Designing a minibinder against the archaeal ribosomal protein S8

The binder covers a largely greasy surface on 30S ribosomal protein S8 from Archaea, a protein that binds ribosomal RNA. At its middle are strand residues C15 to Y18, L52, L54 and N59 to V64. Helix residues I23, F26, I27 and L30 flank them on one side, with L99, R113, L115 and A116 close by. Polar and charged groups sit around the edge: R13, the backbone of loop residues N56 to V58, and K65 beside P66. A binder therefore has to fill hydrophobic ground while satisfying a few charges and exposed backbone groups. All the structures and binding effects described here come from computation; none has been measured.

Target sequence: MNKIKTNENIGRRECVVYSTKQIKAFIDLLKAEGYLGDYEEFSDRYSKKMRLKLLNKVNGIGIVKPHYSMSSSDISKYEERYIPSKDFGILVLSTSKGLMTHRKAREQNIGGRLLAYIY

The starting design is a 72-residue bundle of three helices. Helix 1 places F12 on target I63 and F16 on L115; helix 2 contributes Y35 against I63 and K65, and a D32 salt bridge to K65. Helix 3 supplies most of the contact, including F62 on I61 and F70 among I23, F26 and L99.

Starting design: MREYIRRKAREFGRLFVRLVRAVEAGDDAASDENYDKLQRVLEEVARRLKAEADRKEFPNLFLEFFLQIFSQ

Modelled complex:
Amino acid sequence: MNKIKTNENIGRRECVVYSTKQIKAFIDLLKAEGYLGDYEEFSDRYSKKMRLKLLNKVNGIGIVKPHYSMSSSDISKYEERYIPSKDFGILVLSTSKGLMTHRKAREQNIGGRLLAYIY
Amino acid sequence: MREYIRRKAREFGRLFVRLVRAVEAGDDAASDENYDKLQRVLEEVARRLKAEADRKEFPNLFLEFFLQIFSQ
Repeated sequence: MNKIKTNENIGRRECVVYSTKQIKAFIDLLKAEGYLGDYEEFSDRYSKKMRLKLLNKVNGIGIVKPHYSMSSSDISKYEERYIPSKDFGILVLSTSKGLMTHRKAREQNIGGRLLAYIY
Repeated sequence: MREYIRRKAREFGRLFVRLVRAVEAGDDAASDENYDKLQRVLEEVARRLKAEADRKEFPNLFLEFFLQIFSQ
């Protein structure tokens, strides 16, 4: 039994995903927002993977028809439309630098297409 | 259940790429068609998870589906 399971209370759901640079940044943001618990990176014969603790904190998920290209200054408008508050939930954007959350896009002062929301 | 989620996440991911490309090309008909296909996949996954999973586990399983999409 690894330390991560001991720290996350028995009975919490886990999942395993392939570890990529893109998903790791996204997972770190989800952990910071409280949607994911601790994770463990490991390698098997074929790939790097992550074991993730799911905290059952998601209240809503949806996709957005991505005809809405938005600038970084437009992010607040879509926050109000799709998630309950500006500090609760995330938007997922497709940007010139790849997929990222609205908070990361705001920090980098870049825009993109709104694709999905999680709260 | 996990293999079902992974398979549907791959299907969703392929459709999602097509949708993004259609939007970038300004092709409204292709965008609508691919969005409808994505919605149908979401509805199927939600229906299957509600039928086979504990109600309290549904948000975690749906999040797992989403994460598998980005893990491809």

The first variant carries S to E at position 31 and E to L at position 64, and it is predicted to bind more weakly than the starting design. S31, on helix 2, only grazes target K65, while E64, on helix 3, lies against C15. Neither new side chain is placed reliably in the model. A glutamate near K65 looks reasonable on charge alone, so the contacts leave the result unexplained. The starting design remains the working design.

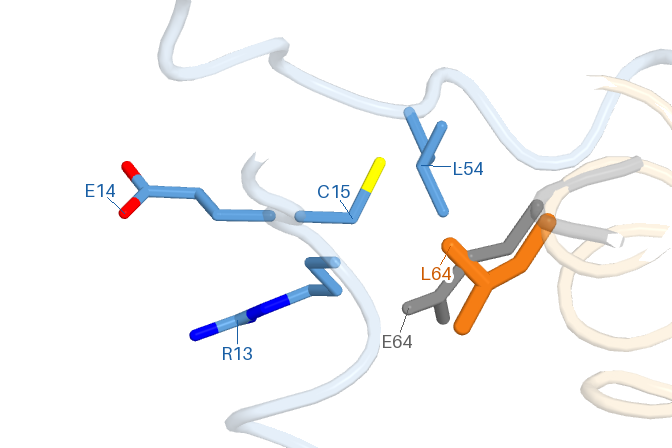
Binder substitution E64L beside target R13, E14, C15 and L54, with the old side chain in gray, the new one in orange and the target's residues in blue. These views use one predicted model apiece and draw its polar contacts as dashes; only those that persist from model to model count as bonds in the text.

Next come L to F at position 19 and F to I at position 62, a pair predicted to leave binding about where it was. On helix 1, L19 touches target P66, and F19 touches P66 and L115. On helix 3, I62 keeps the contact with I61 that F62 had. The likely reason is that both exchanges swap one hydrophobic side chain for another. They are not carried forward.

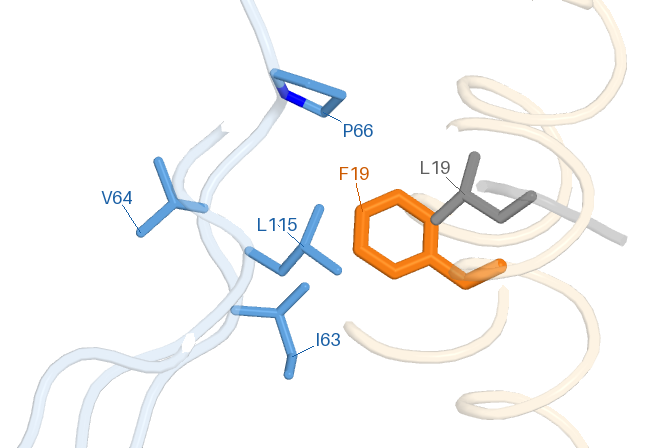
Binder substitution L19F beside target I63, V64, P66 and L115.

A variant with Q to L at position 39 and L to R at position 67 is predicted to bind more weakly. Q39, on helix 2, has only a marginal contact with target I63, whereas L67, on helix 3, rests against F26. Neither replacement has a dependable modelled position. A positive charge is probably a poor substitute for leucine beside F26, though the pair was not separated. The working design is unchanged.

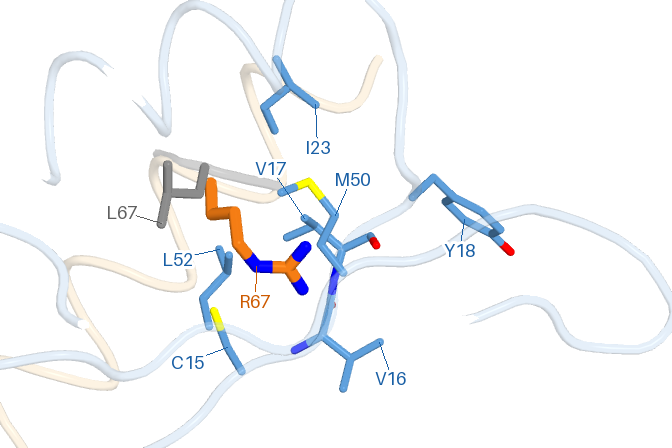
Binder substitution L67R, laid onto the earlier design's pose, near target C15, V16, V17, Y18, I23, M50 and L52.

With M to D at position 1 and Q to E at position 68, the design is predicted to bind far more tightly, and both substitutions are kept. Residue 1 has no lasting contact with the target before or after. On helix 3, Q68 loses its side-chain hydrogen bond to the backbone of V16, and E68 finds no steady replacement. The whole binder shifts, however: F16 now reaches A116 and V20 reaches L99, while L19 leaves P66 and D32 loses its salt bridge with K65. The local contacts do not account for so large a gain, and neither substitution can claim it alone.

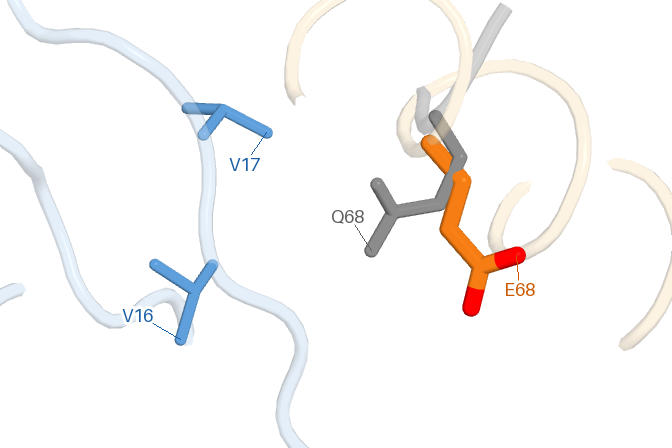
Binder substitution Q68E beside target V16 and V17.

On that new working design, N to L at position 60 and E to T at position 64 are together predicted to bind more tightly, and both are carried forward. N60, on helix 3, had hydrogen bonds to target N56 and to the backbone of K57 and V58; L60 instead lies against R13 and L54. One turn along, E64 sat on L54, and T64 sits on C15. Elsewhere, D32 gains a hydrogen bond to H67 and L67 gains contact with L30, while L63 leaves V58. An uncharged threonine may suit this neutral patch better than glutamate did, but the two effects are not separated.

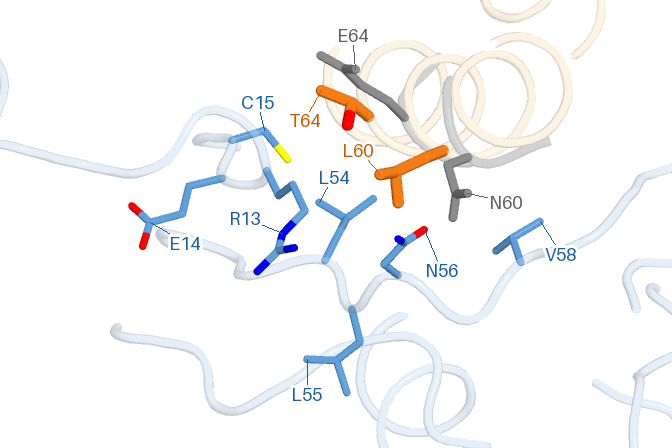
Binder substitutions N60L and E64T beside target R13, E14, C15, L54, L55, N56 and V58.

Another variant has V to W at position 23 and D to H at position 28, and it is predicted to bind far more weakly. In the working design, V23 on helix 1 nestles among target P66, R113 and L115, and D28 on helix 2 forms a salt bridge with R113. Neither W23 nor H28 is placed with confidence. Histidine lacks aspartate's negative charge, so losing the partner for R113 may contribute, as may the bulk of tryptophan. Both positions revert.

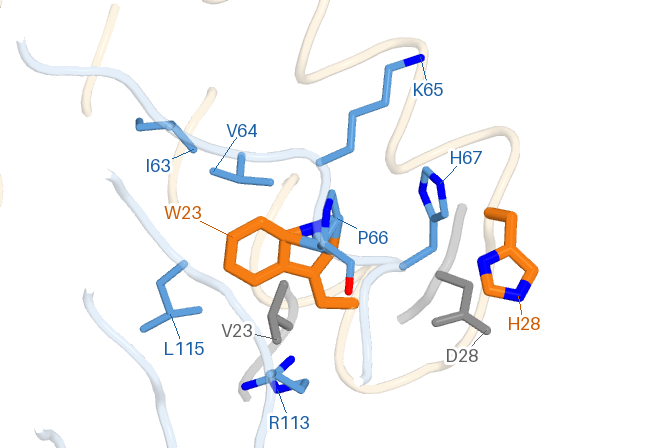
Binder substitutions V23W and D28H near target I63, V64, K65, P66, H67, R113 and L115.

E to Y at position 24, tried alone, is predicted to bind far more weakly. E24 is on helix 1 and has only a glancing contact with target S94, which Y24 does not keep in any steady way. So small a loss does not explain so large a drop, and the cause stays open. E24 stays.

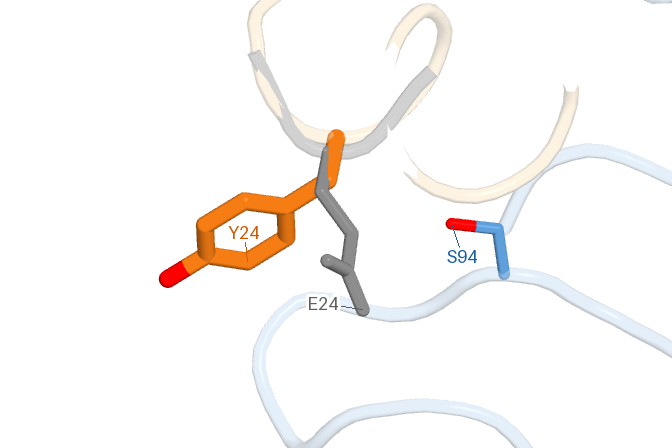
Binder substitution E24Y near target S94.

P to Y at position 59, also a single substitution, is predicted to bind more tightly and joins the working design. P59, on helix 3, touches target V58, G60 and I61; Y59 touches these and N59 too. Nearby, K56 gains side-chain hydrogen bonds to the backbone of N56 and V58, and L60 reaches N56, while F16 loses L115. A plausible reason is that proline constrains a helix backbone, and removing it lets this stretch settle better.

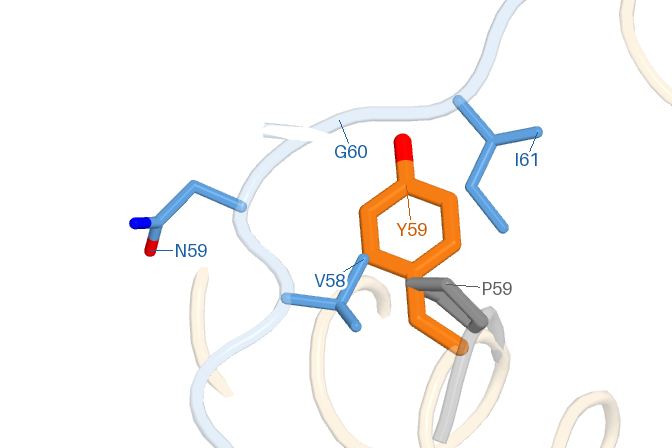
Binder substitution P59Y beside target V58, N59, G60 and I61.

F to Y at position 16 and L to F at position 63 make a variant predicted to bind far more weakly. F16, on helix 1, covers target I63 and A116; L63, on helix 3, covers L54. Neither new side chain has a trustworthy modelled position. Tyrosine's added hydroxyl is probably unwelcome against such greasy neighbors, but L63F may share the blame. Neither is kept.

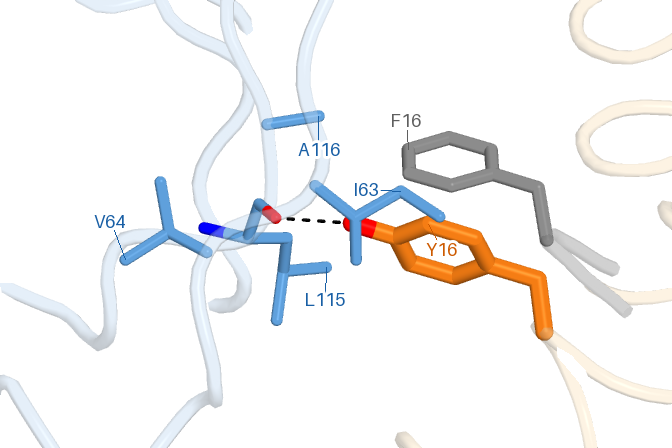
Binder substitution F16Y near target I63, V64, L115 and A116.

When F to M at position 12 is joined by F to I at position 62, the result is predicted to bind far more weakly. M12, on helix 1, loses the steady contact F12 made with target I63, while I62 still meets I61. K56 also gives up its hydrogen bonds to the backbone of N56 and V58, and L63 leaves L54. Because F62I came with no real change in an earlier pair, suspicion falls on the loss of the aromatic ring at position 12, though that earlier test used a different background. The working design stands.

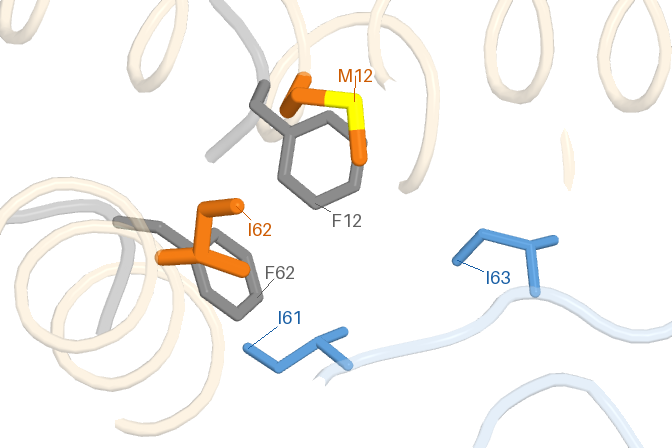
Binder substitutions F12M and F62I near target I61 and I63.

Y to N at position 35 with Y to W at position 59 is predicted to bind more weakly. Y35, on helix 2, spans target I63, V64, K65 and P66. N35 keeps K65 and gains hydrogen bonds to H67 and to the backbone of V64, but loses the hydrophobic contacts. W59 still covers V58, G60 and I61. The smaller, more polar asparagine probably covers this surface less well, though the pair leaves the cause uncertain. Both tyrosines remain.

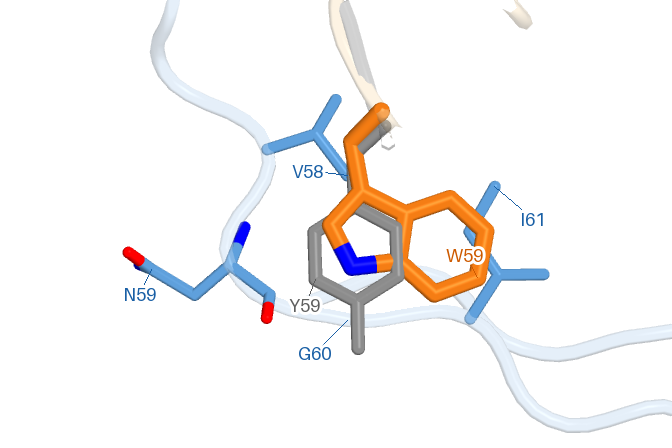
Binder substitution Y59W beside target V58, N59, G60 and I61.

V to A at position 23 and L to Q at position 60 together are predicted to make no real difference. A23 retains target L115 but gives up P66 and R113. Q60 gives up R13, keeps L54 and N56, and adds a side-chain hydrogen bond to the backbone of N56. New contacts from L19 to L115 and from S31 to P66 may make up for what the smaller alanine gives away. The pair is not adopted.

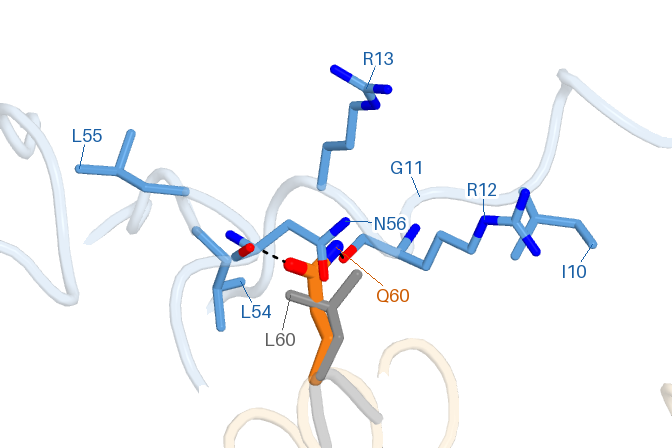
Binder substitution L60Q near target I10, G11, R12, R13, L54, L55 and N56.

F to Y at position 16 returns, now with L to A at position 38, and the variant is predicted to bind far more weakly. Y16 still meets target I63 but no longer A116. On helix 2, A38 merely brushes I63, where L38 had sat firmly. L42 gains a contact with I63, while L67 loses L36. A less greasy, less filled patch around I63 is the likely problem, with the share of each substitution unknown. The working design is unchanged.

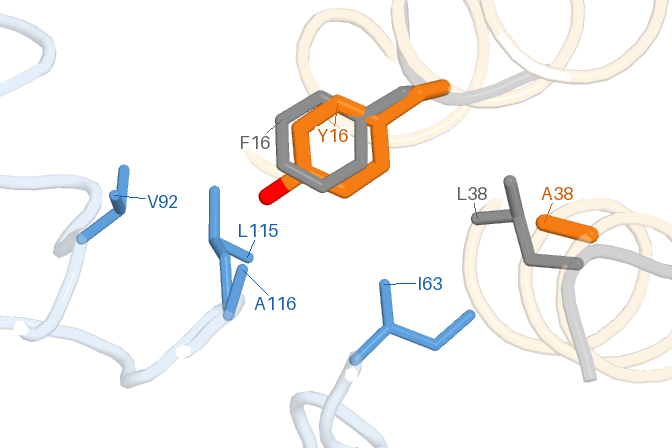
Binder substitutions F16Y and L38A near target I63, V92, L115 and A116.

E to V at position 57, on its own, is predicted to bind about equally well. E57, on helix 3, forms a salt bridge with target R13, and V57 has no steady contact at all. K56 also loses its hydrogen bond to the backbone of V58. This salt bridge seems to add little, perhaps because it lies at the polar edge. E57 is retained.

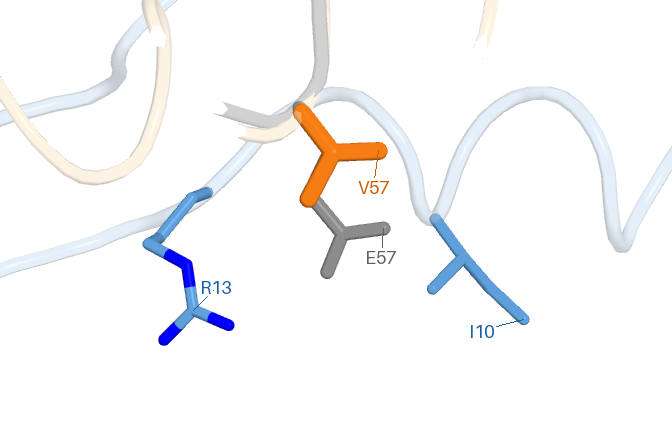
Binder substitution E57V near target I10 and R13.

K to N at position 56 together with Y to W at position 59 is predicted to bind far more weakly. The side chain of K56 hydrogen-bonds to target N59 and to the backbone of target N56 and V58. The binder's new N56 only skims target N56 and V58, probably because asparagine is shorter. W59 keeps V58, G60 and I61, and F66 loses L99. The lysine's loss is the more visible change, but the pair does not prove it decisive. Neither substitution is kept.

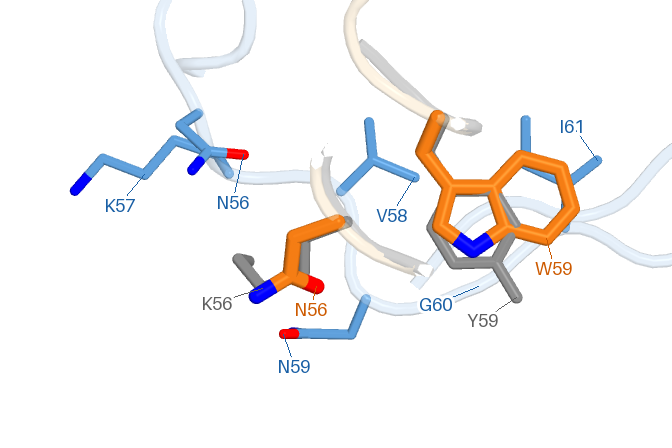
Binder substitutions Y59W and K56N beside target N56, K57, V58, N59, G60 and I61.

Q to E at position 72 is predicted to change nothing of note. This residue is in the loop at the binder's end, where Q72 rests on target Y18 and E72 only skims it. A contact at the chain's end probably contributes little. Q72 stays.

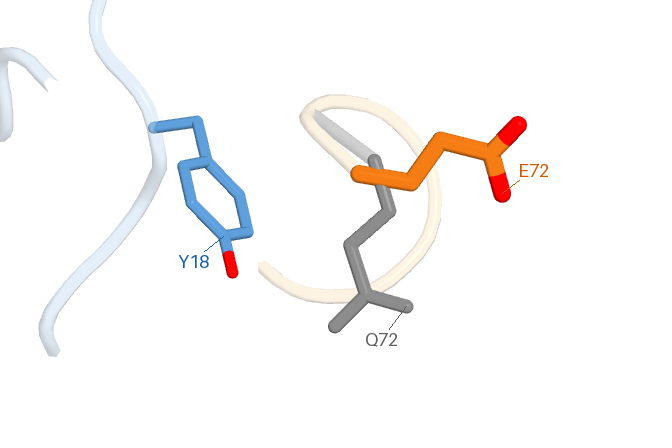
Binder substitution Q72E near target Y18.

Y to G at position 59, made alone, is predicted to bind about as tightly as the working design. G59 has only slight contact with target V58 and I61, and K56 loses its hydrogen bond to the backbone of V58. F16 regains L115, L42 reaches G62 and F58 reaches I61. These gains may offset the missing ring, which suggests that the tyrosine side chain itself is not essential. Y59 is retained.

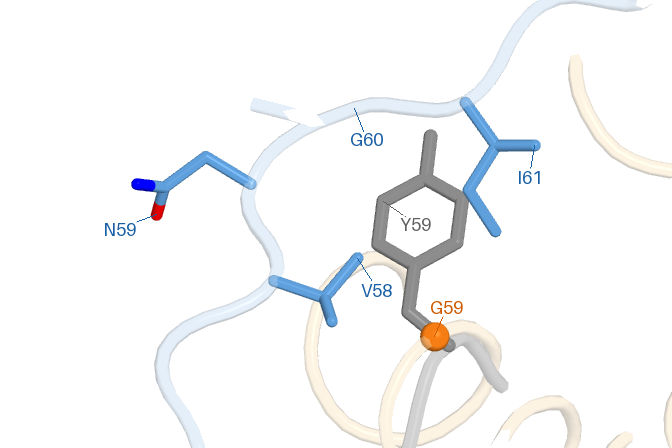
Binder substitution Y59G beside target V58, N59, G60 and I61.

L to N at position 60, again alone, is predicted to leave binding essentially level. N60 recovers hydrogen bonds to target N56 and to the backbone of K57 and V58, in exchange for L60's contacts with R13 and L54. E57 loses its salt bridge with R13 and L63 leaves L54, while F16 regains L115. Polar and greasy contacts appear to be interchangeable here. L60 remains.

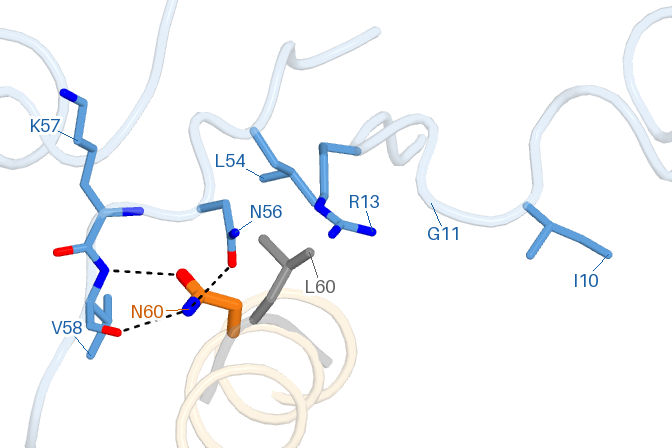
Binder substitution L60N near target I10, G11, R13, L54, N56, K57 and V58.

The best design overall is therefore the one carrying M1D, Q68E, N60L, E64T and P59Y, and it is predicted to bind far more tightly than the starting design.

Final design: DREYIRRKAREFGRLFVRLVRAVEAGDDAASDENYDKLQRVLEEVARRLKAEADRKEFYLLFLTFFLEIFSQ

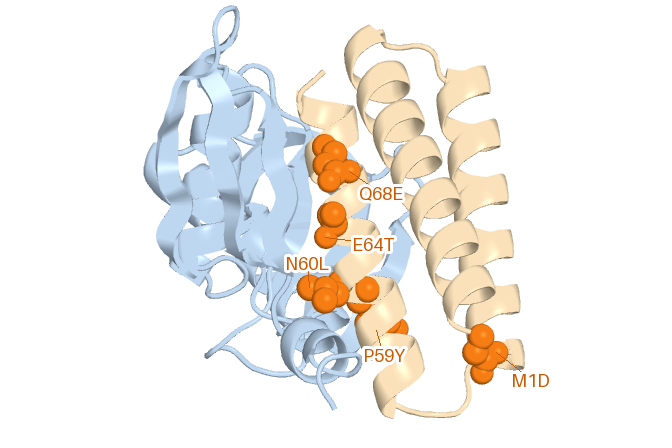
The whole final complex, with the target in pale blue, the binder in pale orange and the side chains that differ from the start as orange spheres.

What this target wants, as far as the predictions show, is a hydrophobic core with a modest polar rim. They favor phenylalanine at binder positions 12 and 16, against target I63 and A116: both variants with tyrosine at 16 fare far worse, as does the one with methionine at 12, though always alongside another substitution. Leucines at 38, 63 and 67 and tyrosine at 35 belong to the same core, and the evidence for each is similarly shared. Position 62 accepts isoleucine in one neutral pair, so it seems to need a greasy side chain rather than a ring.

At the rim, the predictions favor keeping D28 opposite R113 and K56 over the N56 to N59 stretch, again on paired evidence. Position 23 seems to suit a small side chain, since alanine appears in a neutral pair and tryptophan in a much weaker one. Position 59 does better without proline, while tyrosine and glycine serve about equally. Position 60 tolerates leucine, asparagine and probably glutamine, and neither the E57 salt bridge nor the contact at Q72 looks necessary. E24 is best left alone, for reasons the contacts do not reveal. The largest gain came with M1D and Q68E and a shift of the whole binder, so it gives no simple rule about either residue. The things to avoid are polar or undersized side chains facing I63, and a positive charge beside F26.